Q: The target is a cupredoxin domain-containing protein from Azospirillum.

Target sequence: MRTLTHGTATLLLALAVLAGSAAPSHAETVVVEQAGKKFSTPELTIRKGDTVTFANKDPITHNVYSQSSGNAFDVKTQKPGESSDVTFSAPGDVDVQCAIHPGMKLRIHVGN

Starting minibinder: QFSFGDEFSEEEFAELTDFLIRRLADASRSRLFRRYQRFAERNDDADDREIYRALSRLVRDDLADDAAQ

A: Every structure and every effect on binding described here is computed rather than measured in an experiment.

Q: What is your verdict on the binder change A46->E: a help, a hindrance, or neither for binding the target?

A: A major hindrance, by prediction. A46 sits in a binder loop and grazes the target's K37. Glutamate might seem a natural partner for that lysine, yet the mutant has no reliable bound pose, and so light a contact does not explain why. Alanine stays.

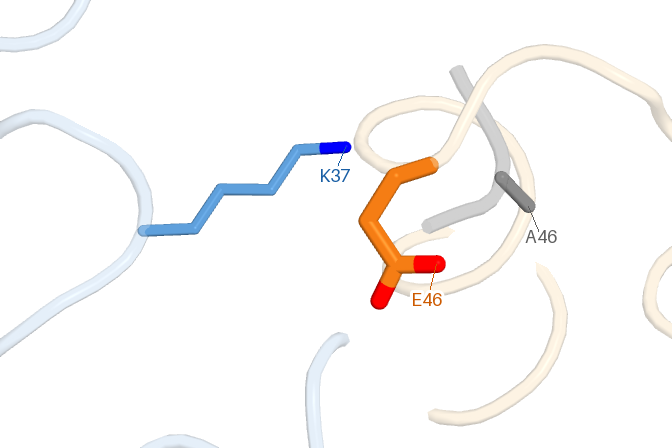
A46->E is overlaid on the earlier pose, with the old side chain in gray, the new one in orange and the target's K37 in blue. These views use one predicted model apiece and draw its polar contacts as dashes; the text counts only contacts that most of the models share.

Q: Tell me whether the I21->M mutant gains or loses affinity for the target.

A: It loses a great deal of predicted affinity. I21, on the binder's first helix, rests against the target's N63, K76 and T77. Methionine gives up that packing and only brushes the target's A99 and I100. A long, flexible chain may fit here less well than a compact, branched one, and the change is dropped.

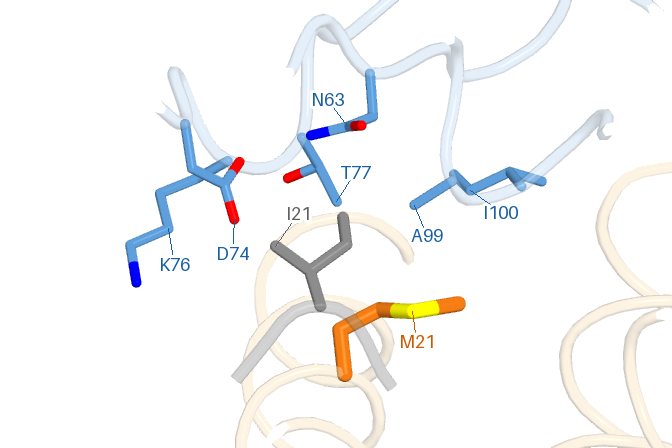
I21->M is shown with the target's N63, D74, K76, T77, A99 and I100.

Q: Predict the consequence of F13->L for target engagement.

A: Probably much weaker engagement. The ring of F13, on the first helix, lies against the target's T61 and I100, and with leucine the binder cannot be placed with confidence. Hydrophobicity alone seems insufficient without the broad face of phenylalanine, so F13 stays.

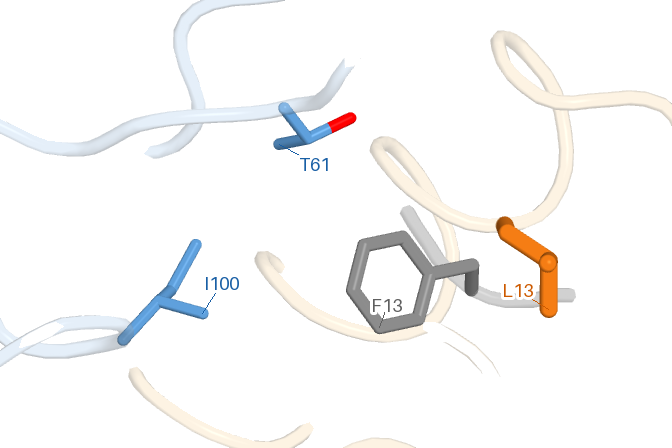
F13->L is overlaid on the earlier pose beside the target's T61 and I100.

Q: Is L20->K a help, a hindrance, or neither?

A: A large predicted hindrance. L20, also on the first helix, makes glancing contact with the target's A99, whereas the lysine mutant finds no convincing pose. A charge may be costly beside this nonpolar patch, or may disturb the binder's own packing. Leucine is retained.

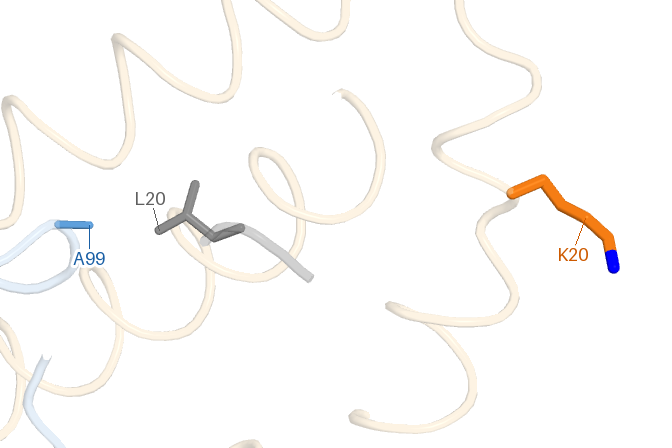
L20->K is overlaid on the earlier pose near the target's A99.

Q: Does the D47->N mutant gain or lose affinity?

A: It is predicted to lose heavily. D47 lies in a binder loop, just within reach of the target's K37. Asparagine keeps the shape but removes the negative charge, and no dependable complex emerges. Attraction to the lysine may matter, though the contact is too slight to establish that. The starting design remains the best so far.

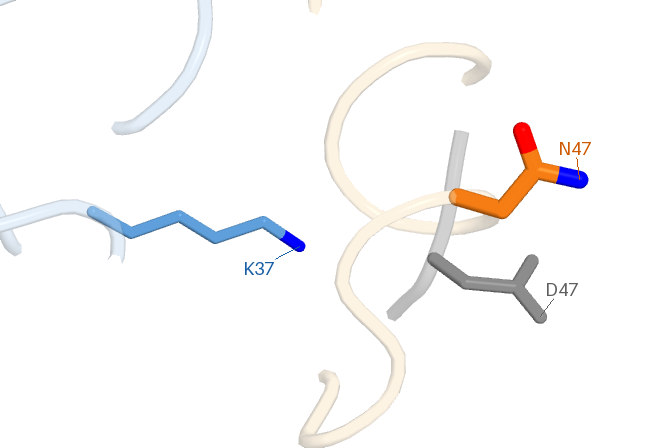
D47->N is overlaid on the earlier pose near the target's K37.

Q: What do you predict F33->R does to target engagement?

A: Probably stronger engagement, making this the best design so far. F33, on the second helix, only skims the target's Y65 and A99, and arginine makes no lasting contact with the target. Elsewhere, the binder's D18 gains a salt bridge to the target's K76. The benefit therefore looks indirect, perhaps through a shift in how the first helix sits.

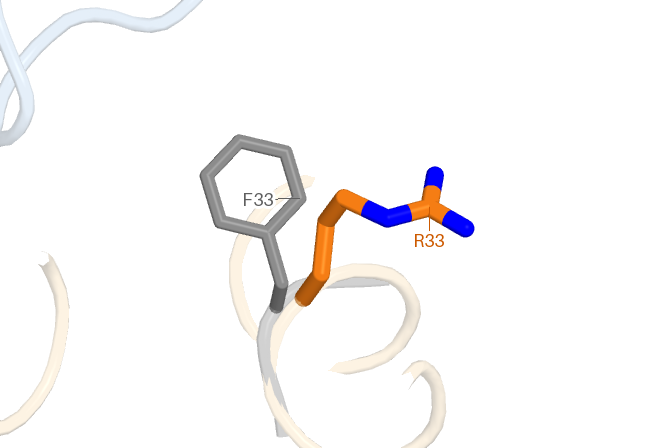
F33->R is shown with the old binder laid onto the new pose and no target residue near enough to draw.

Q: With F33->R in place, what is your verdict on L24->I?

A: A help to predicted binding. Both side chains sit on the first helix and lightly touch the target's Y65 and Q67. Isoleucine has the same size but branches closer to the backbone, and the unchanged contacts do not explain its advantage. The best design so far now carries L24->I/F33->R.

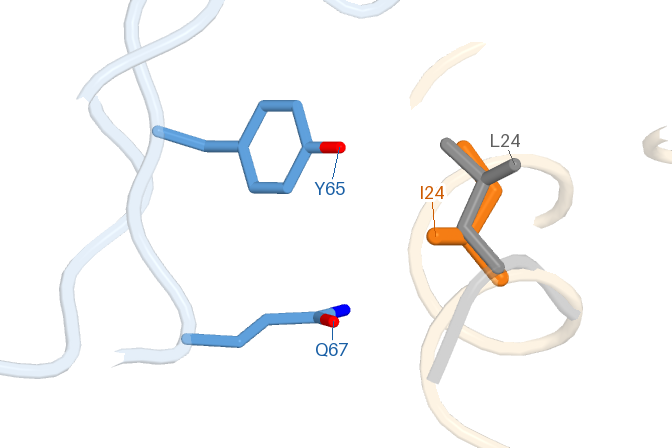
L24->I is shown beside the target's Y65 and Q67.

Q: Tell me whether adding A40->K gains or loses affinity.

A: It loses much of its predicted affinity. The small methyl group of A40, on the second helix, fits against the target's P102. Lysine leaves no trustworthy pose, plausibly because there is too little room for a long, charged chain. A40 stays.

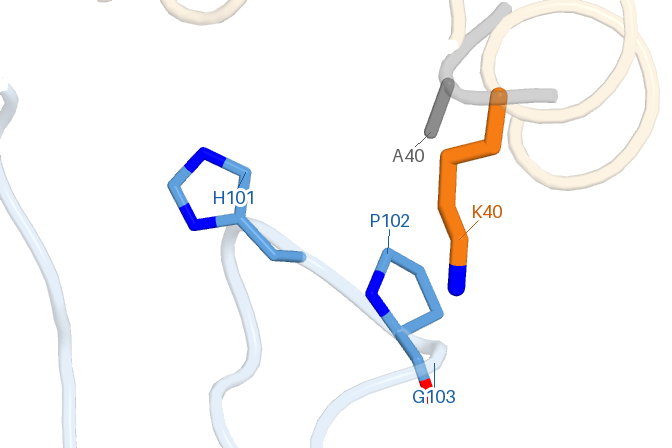
A40->K is overlaid on the earlier pose with the target's H101, P102 and G103.

Q: Predict the consequence of T17->S.

A: Probably far weaker engagement. In the best design so far, T17 on the first helix nestles among the target's N63, T77 and I100. Serine keeps the hydroxyl but lacks the methyl group, and the binder's placement becomes uncertain. That suggests the methyl fills useful space, and threonine is kept.

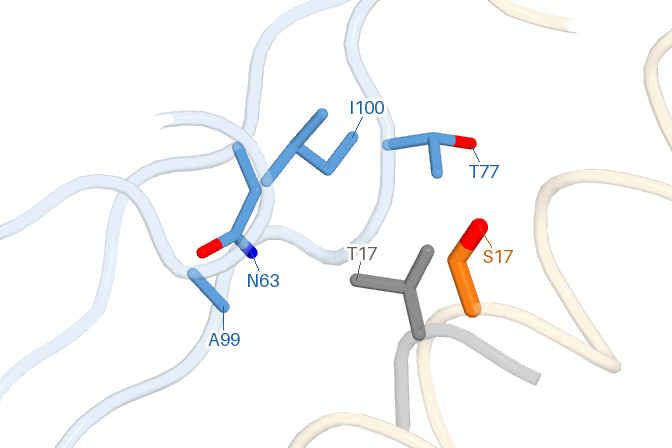
T17->S is overlaid on the earlier pose among the target's N63, T77, A99 and I100.

Q: Would you call A25->V a help, a hindrance, or neither?

A: A severe hindrance, as modelled. Either residue at this first-helix position just grazes the target's Q67. Nearby, the binder's I21 gains packing against the target's D74, while the binder's I24 gains packing against the target's Y65 and a backbone hydrogen bond to its Q67. Farther back, however, the binder's F13 loses the target's I100, and the binder's T17 loses the target's N63. The helix may be trading more valuable contacts for lesser ones, so alanine stays.

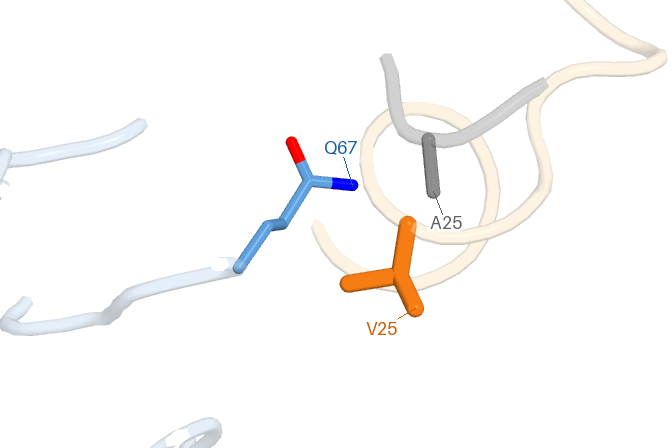
A25->V is shown next to the target's Q67.

Q: Does the I21->V mutant gain or lose affinity?

A: It gains predicted affinity. By now, I21 on the first helix lies against the target's Y65 and A99, with a backbone hydrogen bond to its Q67. Valine keeps Y65 and that bond, and exchanges A99 for the target's D74. The binder's F13 and A14 gain packing against the target's T77 and K76, respectively, and the salt bridge to K76 passes from the binder's D18 to its E15. A shorter branched chain may let the helix settle more closely, consistent with methionine's poor showing. The best design so far becomes I21->V/L24->I/F33->R.

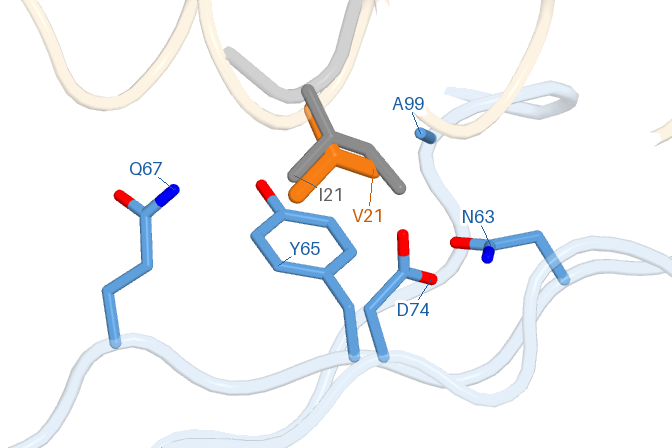
I21->V is shown with the target's N63, Y65, Q67, D74 and A99.

Q: What consequence do you expect from D48->E?

A: Probably much weaker engagement. D48, on the third helix, presses against the target's I60 and T61 and hydrogen-bonds to both the backbone and side chain of T61. Glutamate preserves the charge, but no credible pose results. Its extra methylene may carry the carboxylate past those partners, and aspartate is retained.

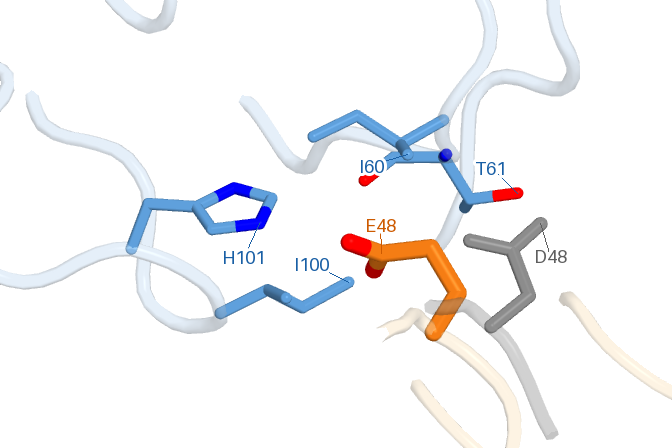
D48->E is overlaid on the earlier pose with the target's I60, T61, I100 and H101.

Q: Your verdict on A40->L: help, hindrance, or neither?

A: A large hindrance in the prediction. Leucine still meets the target's P102 from the second helix, but the binder's F13 loses the target's T77, and the binder's A14 and E15 lose the target's K76, which pairs with the binder's D18 again. Together with the lysine result, this suggests that bulk at position 40 unseats the binder. The change is discarded.

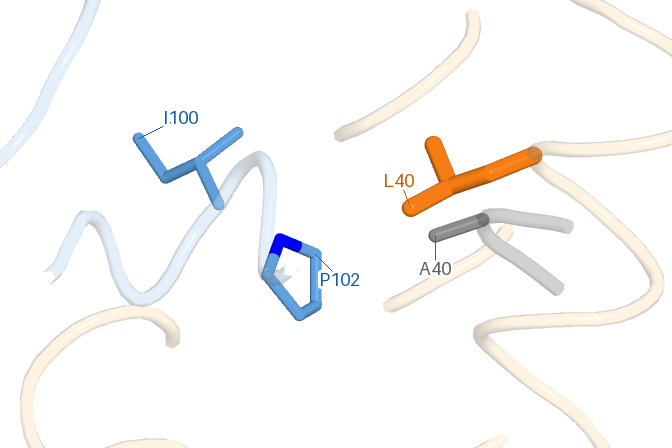
A40->L is shown beside the target's I100 and P102.

Q: Tell me whether D18->T gains or loses affinity.

A: Its computed affinity falls sharply. D18, on the first helix, lies against the target's K76 and near the like charge of its D74. Threonine replaces that apparent repulsion with a hydrogen bond to D74. Yet the binder's E15 loses its salt bridge to K76, and the binder's L20 and I24 lose their packing against the target's A99 and Y65, respectively. The local repair seems to cost more along the helix than it earns, so D18 stays.

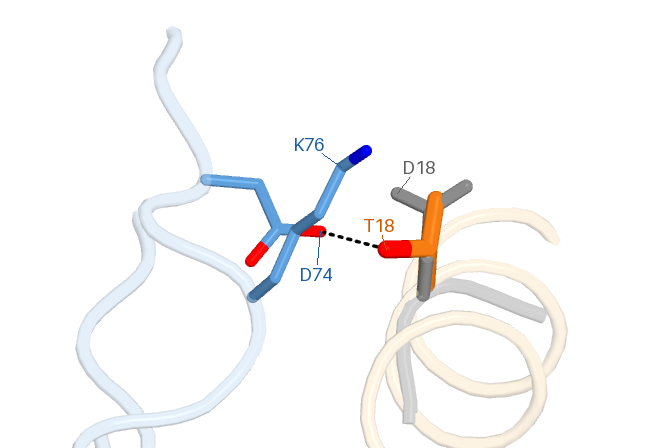
D18->T is shown with the target's D74 and K76.

Q: Predict what D48->L does to engagement.

A: Probably far weaker engagement. Leucine roughly resembles aspartate in shape and might suit the target's I60, but its side chain cannot hydrogen-bond to the target's T61. The mutant has no reliable pose, which points to a need for those polar contacts, and it is set aside.

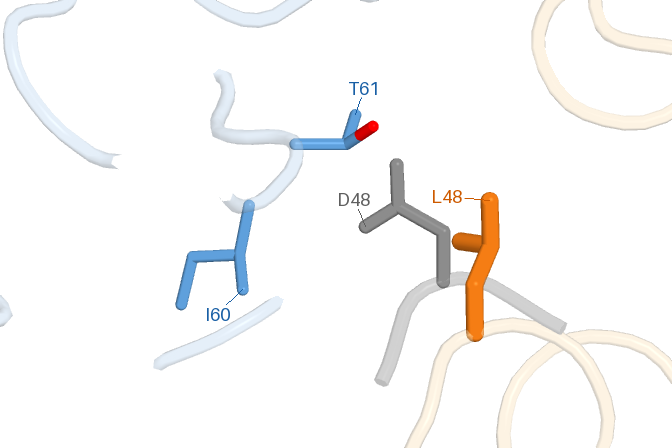
D48->L is shown with the target's I60 and T61.

Q: Is D48->K a help, a hindrance, or neither?

A: A major predicted hindrance. Lysine reverses the charge and lengthens the side chain facing the target's I60 and T61, and no clear binding arrangement remains. With glutamate and leucine also faring badly, the site appears to need both aspartate's short reach and its ability to accept hydrogen bonds. D48 stays.

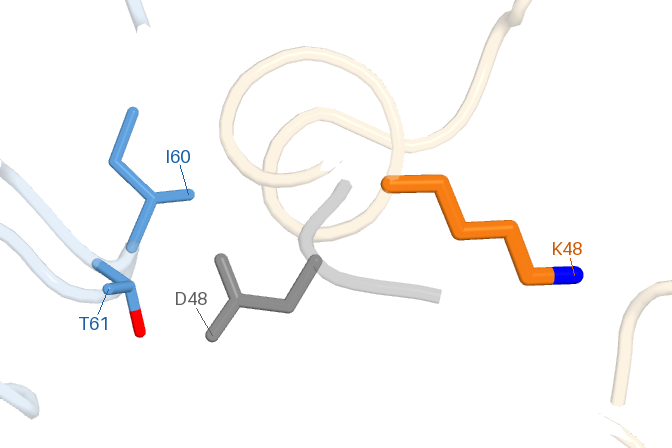
D48->K is overlaid on the earlier pose beside the target's I60 and T61.

Q: Does the F13->H mutant gain or lose affinity?

A: It is expected to lose a great deal. F13 now rests against the target's T61, T77 and I100. Histidine offers a smaller, more polar ring and yields no dependable pose. Since leucine also falls short, the position probably needs size and hydrophobicity together, and phenylalanine stays.

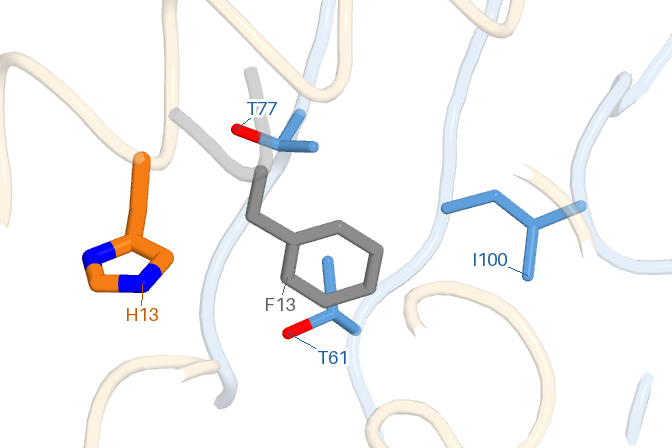
F13->H is overlaid on the earlier pose with the target's T61, T77 and I100.

Q: Which design is best overall?

A: The one carrying I21->V/L24->I/F33->R, which is predicted to bind far better than the start and has a confidently modelled interface.

Final sequence: QFSFGDEFSEEEFAELTDFLVRRIADASRSRLRRRYQRFAERNDDADDREIYRALSRLVRDDLADDAAQ

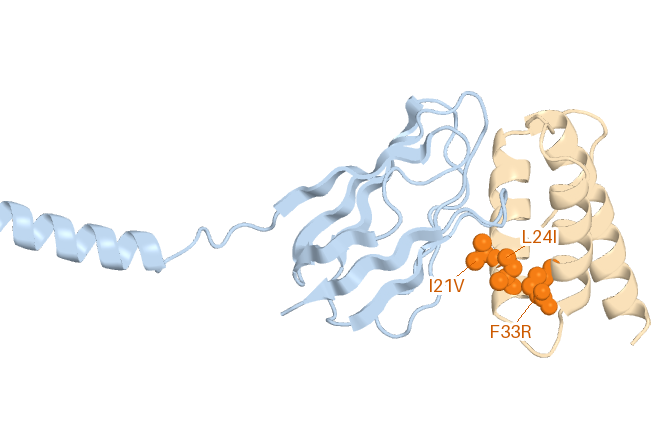
The whole final complex shows the target in pale blue, the binder in pale orange and the side chains changed by I21->V/L24->I/F33->R as orange spheres.

Q: What does this target want from a binder?

A: The predictions favor close packing around the target's I100, supplied by the binder's large nonpolar F13, branched T17 and I51, and Y36, which also hydrogen-bonds to the backbone of I100. They favor a small alanine at binder position 40 against the target's P102, and aspartate at binder position 48 for hydrogen bonds to the target's T61.

Along the first helix, they favor nonpolar L20, compact V21, branched I24 and small A25 over the target's A99, Y65 and Q67. Acidic binder residues meet the target's lysines, E10 with K79, E15 with K76 and D44 with K37, although no mutant tests those pairs directly. Arginine is preferred to phenylalanine at binder position 33, apparently indirectly.

The predictions disfavor extra bulk at binder positions 25 and 40, methionine at 21, lysine at 20 and smaller side chains at 13 and 17. They also favor keeping the binder's D18, A46 and D47, where plausible-looking substitutions fare badly. A new local contact seems worthwhile only if the rest of the interface stays seated.